Engineer: What surface of the target does the binder cover?

Analyst: A mostly helical face of an Hpt domain-containing protein from Flavobacterium, with hydrophobic side chains flanked by charged and polar ones. The binder is a nanobody. Structures and binding outcomes here are all computed, and none are measured.

Engineer: The target sequence is: MAIHYNLAKVYAISDDDKDFVLQIVKLFVEEVPLDVKQIKEGINAKDYDHAYGYAHKINPTLSLLGMEAAHDEILQIEQWAKKQRQEKRN

The starting nanobody is: EVQLVESGGGLVQAGGSLRLSCAASGSISSSNWMGWYRQAPGKQRVVVASILGSGRTFYSNSVKGRFTISRDNAKNTVYLQMNSLKPEDTAVYYCWLFINVNEDYWGQGTQVTVSS

Computed backbone of the complex, before any changes:
Amino acid sequence: MAIHYNLAKVYAISDDDKDFVLQIVKLFVEEVPLDVKQIKEGINAKDYDHAYGYAHKINPTLSLLGMEAAHDEILQIEQWAKKQRQEKRN
Amino acid sequence: EVQLVESGGGLVQAGGSLRLSCAASGSISSSNWMGWYRQAPGKQRVVVASILGSGRTFYSNSVKGRFTISRDNAKNTVYLQMNSLKPEDTAVYYCWLFINVNEDYWGQGTQVTVSS
């Protein structure tokens, strides 16, 4: 999988502070793959609360990284899981 | 539309403590990034700390160990506990909320003055 990203916004919110940027990038490297795994597991188990929660969690993070395709995909998954939650409970 | 309202600034002697609060109103998500910035007289505004909806925190090196950022998602409020204050911490402190790359919000700022 080729990951497209753009760190321009990360640098902007960090005022070009390399140590602050590194902290943010380290978080993304460590947590986003795990969160994506949790979304996948929630969908596979039809646990739509779980899938929604993790998709909702990472949505603004993907936007910050400039990962447009991944952000759009996760937003669609988030909306879909929200609908599944409501239909299941009705 | 989102509004951010800061409070808790003031005058304090070096070594003292202050707690800043920033309440966000409007349509926001508990997953949004929030943070604090500061602008000292004659200097550019710089990042102090930020916090994710999950509670994960980030700090500039100048405040690490002295300041603690936290949030109450039920109240859409972010806090900055400032301990061991130094005259160098004197600045206007601004609250920040990130929605997406095209939309973020800033408070009007609260003055913190640390006297020696």

Numbering is sequential along each chain, with no antibody scheme. The first variant changes the binder's CDR2 loop, Leu52 to Val and Phe58 to Ile. Both original residues rest on target Leu27, and Phe58 also covers Phe20, Gln23 and Ile24. What is the predicted effect on binding?

Analyst: Improvement. The smaller side chains keep those contacts, and binder Ser54 gains a hydrogen bond to target Glu31. Compact, beta-branched residues may fit this helix better. Both replacements carry forward.

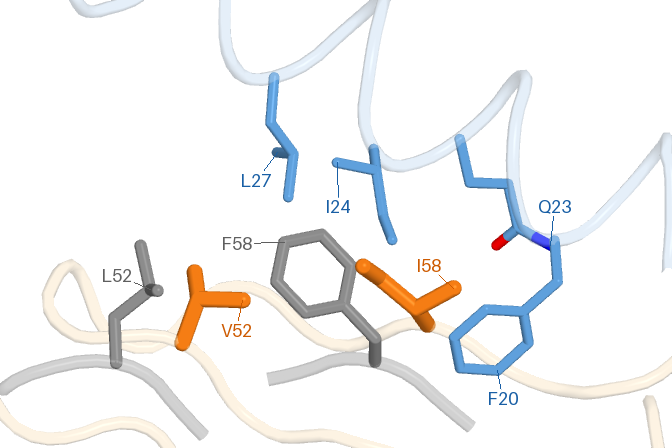
Leu52 to Val and Phe58 to Ile by target Phe20, Gln23, Ile24 and Leu27, with old side chains gray, new ones orange and target residues blue. In every panel, a dashed line is a polar contact in that particular model; a bond that most other predictions lack is treated as absent in the text.

Engineer: How do Trp33 to Leu in CDR1 and Ile99 to Phe in CDR3 look? Trp33 lies against target Ile24 and Leu64, while Ile99 grazes Pro60.

Analyst: Unremarkable, with predicted binding about level with the best design so far. Leu33 only brushes target Ile13 and Leu64, and Phe99 still grazes Pro60. New packing elsewhere, including binder Val52 on target Phe28, may compensate. Neither replacement stays.

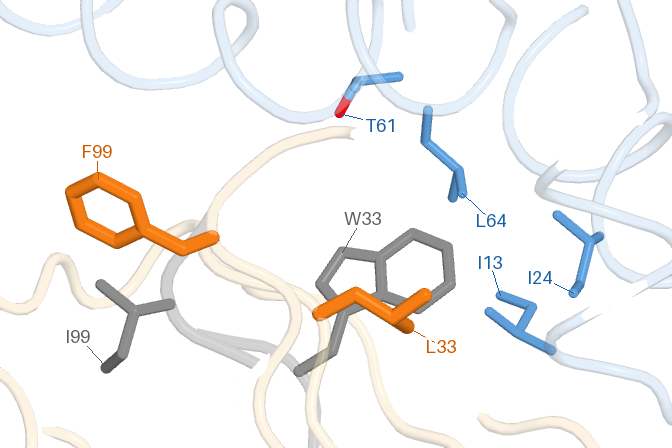
Trp33 to Leu and Ile99 to Phe, with target Ile13, Ile24, Thr61 and Leu64.

Engineer: How would binding shift with Trp96 to Phe and Phe98 to Trp? These CDR3 residues sit on target Ile13 and Pro60, respectively.

Analyst: It would likely weaken sharply. The complex cannot be modelled with confidence, so no new contacts can be read. Each site may need its particular ring size, but that is a guess.

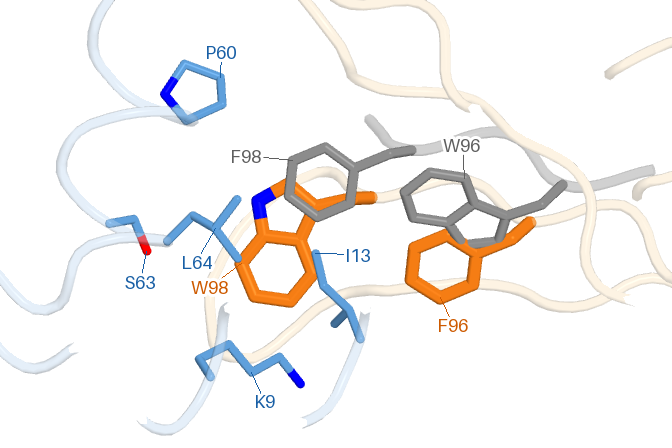
Trp96 to Phe and Phe98 to Trp, with target Lys9, Ile13, Pro60 and Leu64.

Engineer: Ser54 in CDR2 hydrogen-bonds to target Glu31, and Val101 in CDR3 skims Lys9, Ser63 and Leu64. With Ser54 to His and Val101 to Ser, would binding get stronger?

Analyst: No, it is predicted to stay about the same. His54 has only glancing contact with target Glu31 and Lys57, while Ser101 hydrogen-bonds to Glu68 and, through its backbone, Ser63. Gains may offset losses, and neither replacement is kept.

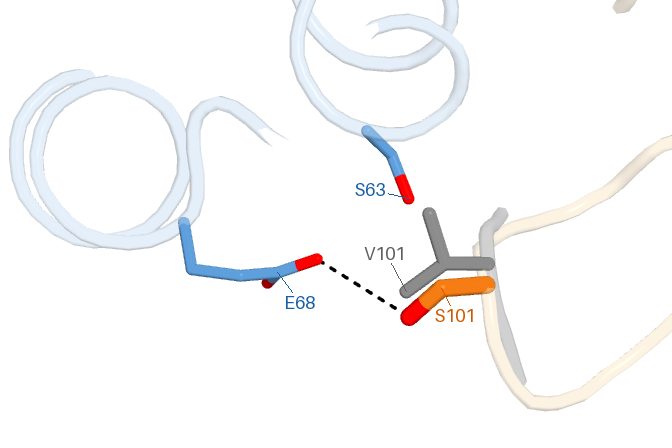
Val101 to Ser by target Ser63 and Glu68, with the old binder laid onto the new pose.

Engineer: Do Trp33 to Phe and Ser54 to Asn tend to improve or spoil binding? Trp33 contacts target Ile24 and Leu64, and Ser54 bonds to Glu31.

Analyst: They seem to do neither in the prediction. Phe33 settles against target Phe28, Pro60, Thr61 and Leu64, and Asn54 preserves the Glu31 bond. Position 33 appears to accept several hydrophobic shapes. The best design so far stands.

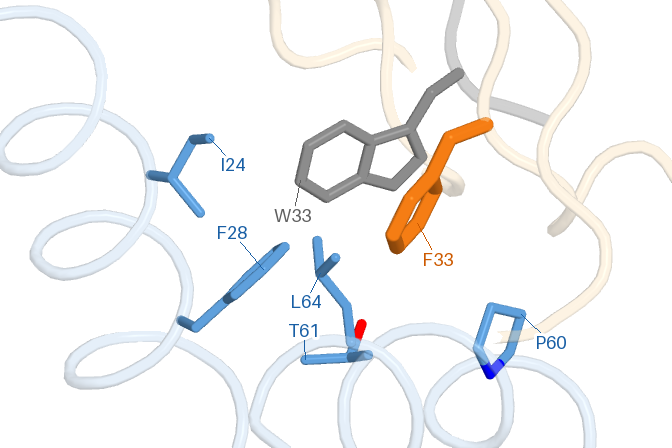
Trp33 to Phe, with target Ile24, Phe28, Pro60, Thr61 and Leu64.

Engineer: In CDR2, Gly53 has no lasting contact, while Arg56 lies on target Leu27 and forms salt bridges with Glu30 and Glu31. Are Gly53 to Val and Arg56 to Ser likely to make the binder stickier?

Analyst: Yes, it is predicted to be much stickier. Ser56 still meets target Leu27 and hydrogen-bonds to Glu31, while Val53 just reaches Lys57. In CDR1, Ser30 and Ser31 gain hydrogen bonds to target His56. A less flexible CDR2 without the long arginine may seat both loops better, outweighing the lost salt bridges. Both replacements carry forward and share the credit.

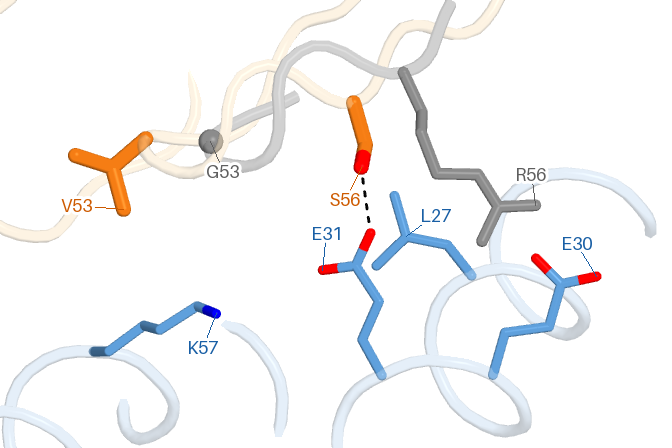
Gly53 to Val and Arg56 to Ser, with target Leu27, Glu30, Glu31 and Lys57.

Engineer: Now Ser30 to Gly and Val53 to Ile. Ser30 bonds to target His56, and Val53 brushes Lys57. What is the predicted consequence?

Analyst: Decline. Glycine has no hydroxyl for the His56 bond, and Ile53 makes only light contacts. Binder Ser31 also loses its hold on target Lys57, suggesting that CDR1 is less well anchored.

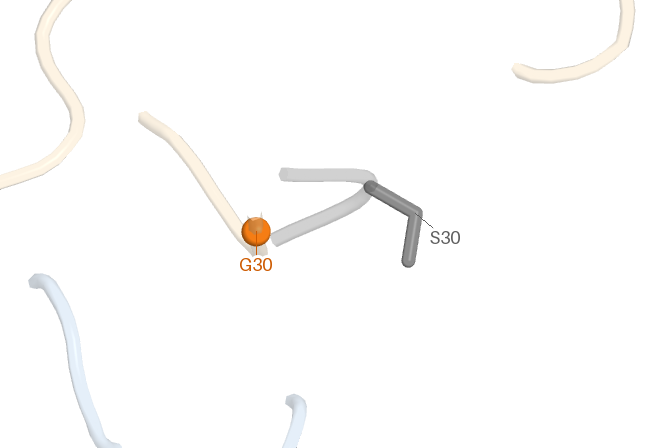
Ser30 to Gly, with the old binder laid onto the new pose and no target residue near enough to draw.

Engineer: How do Ile58 to Leu and Phe98 to Leu look? Ile58 covers target Phe20, Gln23 and Ile24, and Phe98 covers Pro60 and Leu64.

Analyst: Very poor; predicted binding deteriorates greatly. Leu58 keeps the same neighbours, but Leu98 reaches only target Leu64. Losing the broad ring may matter, though either replacement could be responsible.

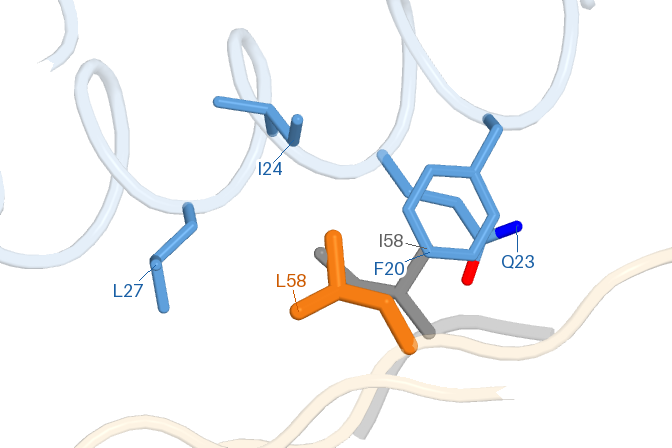
Ile58 to Leu, with target Phe20, Gln23, Ile24 and Leu27.

Engineer: How would binding shift if Ile58 to Leu came with Ser56 to His? Ile58 has those same contacts, and Ser56 touches target Leu27 and bonds to Glu31.

Analyst: It would probably weaken a great deal. Both positions retain their partners, so their contacts explain little, although binder Val52 leaves target Leu27. Leu58 appears in both this variant and the previous one, which makes it suspect without isolating it.

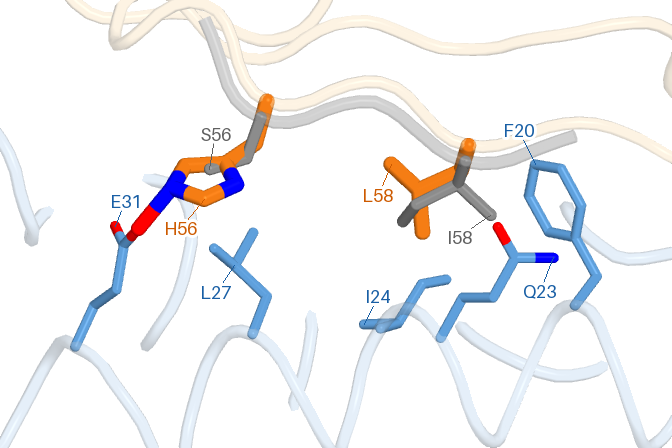
Ser56 to His and Ile58 to Leu, with target Phe20, Ile24, Leu27 and Glu31.

Engineer: Ser31 bonds to the backbone of target His56 and Lys57 and nestles against both and Pro60. Ser50, in CDR2, grazes Phe20. Would Ser31 to Met and Ser50 to Phe strengthen binding?

Analyst: No, it is expected to weaken severely. Phe50 packs against target Ile13, Phe20 and Ile24, but Met31 loses both backbone bonds, and binder Ser30 and Trp33 lose hydrogen bonds too. The added bulk probably displaces CDR1.

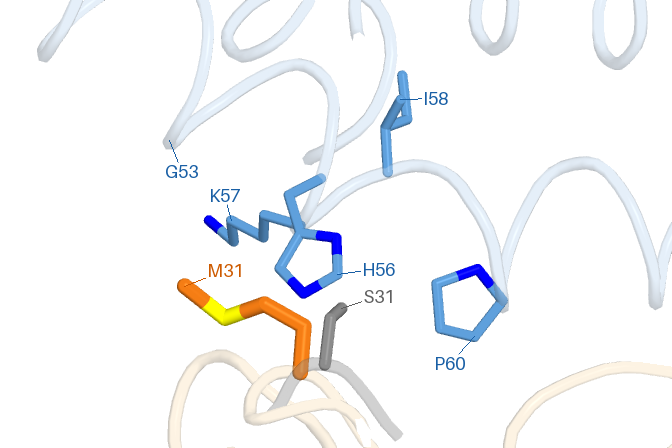
Ser31 to Met, with target His56, Lys57 and Pro60.

Engineer: Do Ser54 to Glu and Ser56 to Thr help or harm? Both serines bond to target Glu31, and Ser56 also touches Leu27.

Analyst: They harm predicted binding greatly. Thr56 keeps the serine's contacts. Glu54 forms a salt bridge with target Lys57 but sits near the negative Glu31 and Asp35. Repulsion is a plausible cause, along with lost CDR1 hydrogen bonds.

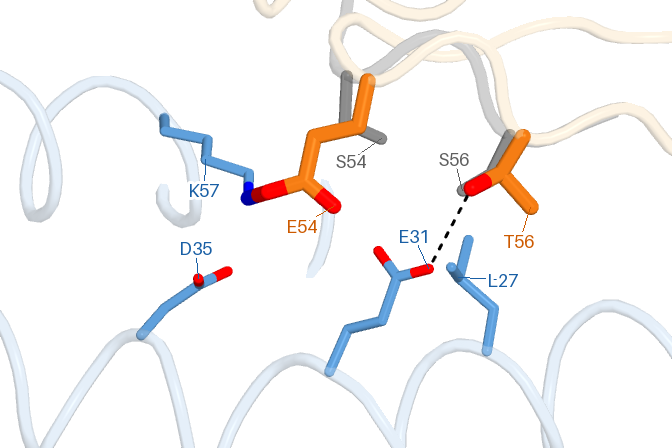
Ser54 to Glu and Ser56 to Thr, with target Leu27, Glu31, Asp35 and Lys57.

Engineer: Are Ser30 to Ala and Ser54 to Gln likely to make it stickier? These serines bond to target His56 and Glu31, respectively.

Analyst: No, it is predicted to be far less sticky. Ala30 makes no stable contact, and Gln54 bonds to target Lys57 instead of Glu31, while binder Ser31 loses its bond to the Lys57 backbone. Even uncharged, a long residue at 54 may disturb CDR1, though the missing hydroxyl at 30 could also explain this.

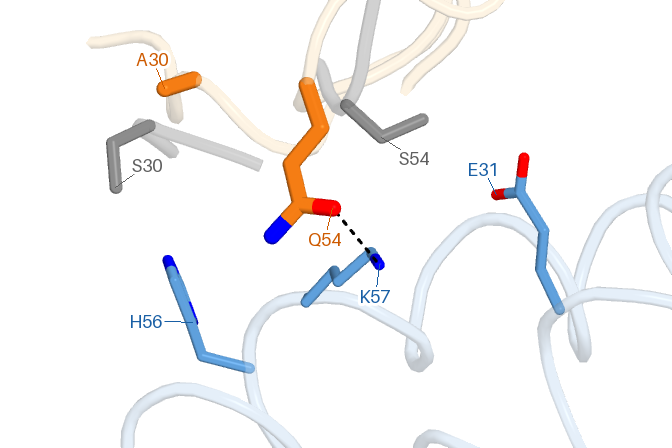
Ser30 to Ala and Ser54 to Gln, with target Glu31, His56 and Lys57.

Engineer: Take Thr57 to Ala in CDR2 and Asp104 to Glu in CDR3. Thr57 scarcely meets target Gln23, and Asp104 scarcely meets Lys9. What is the prediction?

Analyst: Improvement. Ala57 has no consistent contact, while Glu104 forms a salt bridge with target Lys9. Its extra methylene probably supplies the reach, though the alanine may contribute. Both replacements join the best design so far.

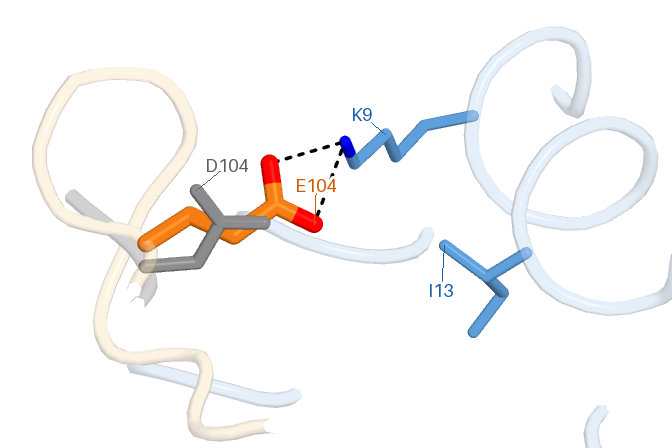
Asp104 to Glu, with target Lys9 and Ile13.

Engineer: How do Ser31 to Leu and Ser50 to Asp look? Ser31 still bonds to the backbone of target His56 and Lys57, and Ser50 now rests on Phe20.

Analyst: Very poor; modelled binding falls steeply. Leu31 touches both target residues but bonds to neither. Asp50 puts a charge against the Phe20 ring, which probably costs it favourable contact with water.

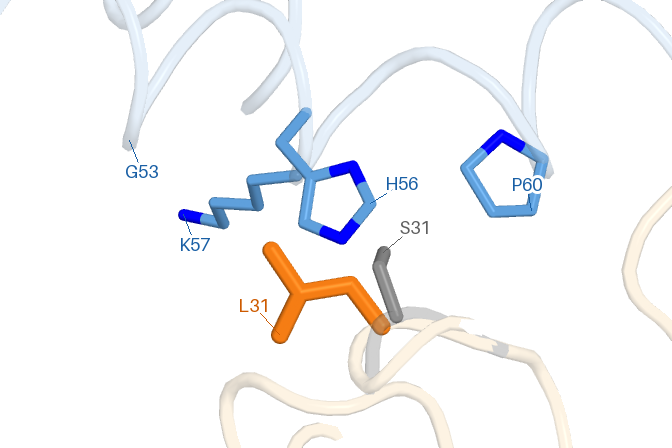
Ser31 to Leu, with target His56, Lys57 and Pro60.

Engineer: How would binding shift with Ser30 to Phe and Ser31 to Arg? Both serines bond to target His56, and Ser31 also holds Lys57 and Pro60.

Analyst: It would likely be far weaker. Phe30 merely brushes target His56. Arg31 bonds to it through its own backbone, but loses the Lys57 bond and Pro60 contact. This site seems to suit small hydroxyl groups.

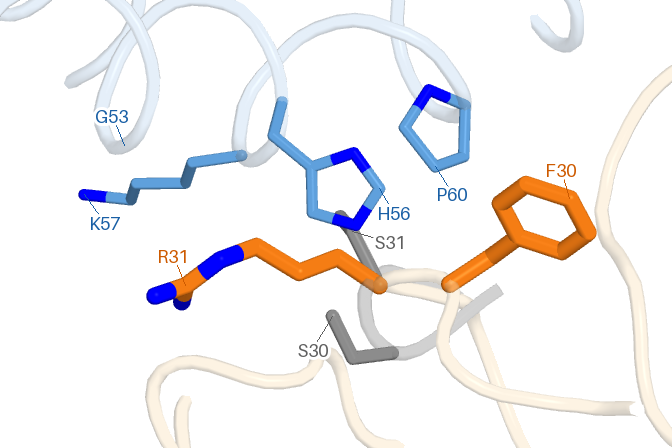
Ser30 to Phe and Ser31 to Arg, with target His56, Lys57 and Pro60.

Engineer: Val53 grazes target Lys57, and Ser54 bonds to Glu31. With Val53 to Ile and Ser54 to Arg, would binding get stronger?

Analyst: No, it is predicted to weaken instead. Ile53 adds no firm contact. Arg54 lies along target Lys57 rather than pairing with Glu31, and binder Ser31 loses its packing on that lysine. The long side chain may again crowd CDR1.

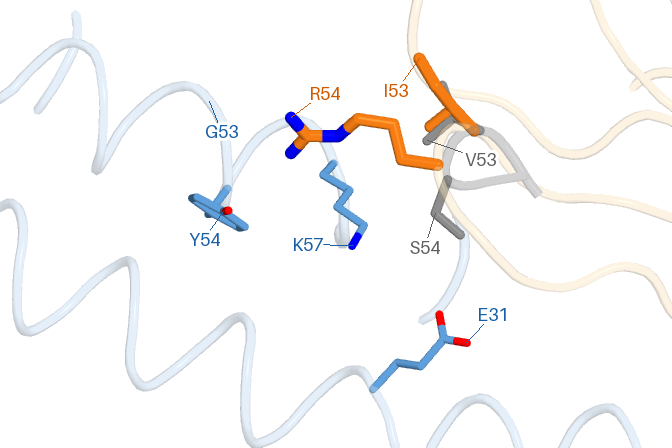
Val53 to Ile and Ser54 to Arg, with target Glu31 and Lys57.

Engineer: Which design comes out best overall?

Analyst: The one with Val52, Val53, Ser56, Ala57, Ile58 and Glu104. It is predicted to bind far better than the start, with a confidently modelled interface.

Its sequence is: EVQLVESGGGLVQAGGSLRLSCAASGSISSSNWMGWYRQAPGKQRVVVASIVVSGSAIYSNSVKGRFTISRDNAKNTVYLQMNSLKPEDTAVYYCWLFINVNEEYWGQGTQVTVSS

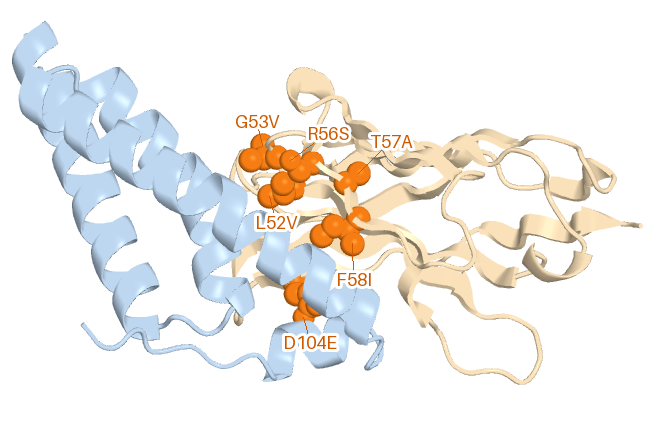
The whole final complex, with the target pale blue, the binder pale orange and side chains that differ from the start as orange spheres.

Engineer: What does this target want from a binder?

Analyst: The predictions favor hydrophobic cover in the middle: binder Val52 and Ile58 over target Leu27, Phe20 and Ile24, Trp96 and framework Tyr37 on Ile13, and Phe98 by Leu64. Binder position 33 tolerates Trp, Phe or Leu. At the edges, they favor binder serines at 30 and 31 for target His56 and Lys57, serines at 54 and 56 for Glu31 alongside Val53, and Glu104 for Lys9. Binder position 54 also tolerates Asn or His.

They disfavor removing the binder's hydroxyls at 30 or 31, bulk or charge at 50, long side chains at 54, Ile at 53, His or Thr at 56, Leu at 58 or 98, and swapping the rings at 96 and 98. Every replacement comes paired with another, so these preferences for individual positions remain inferences.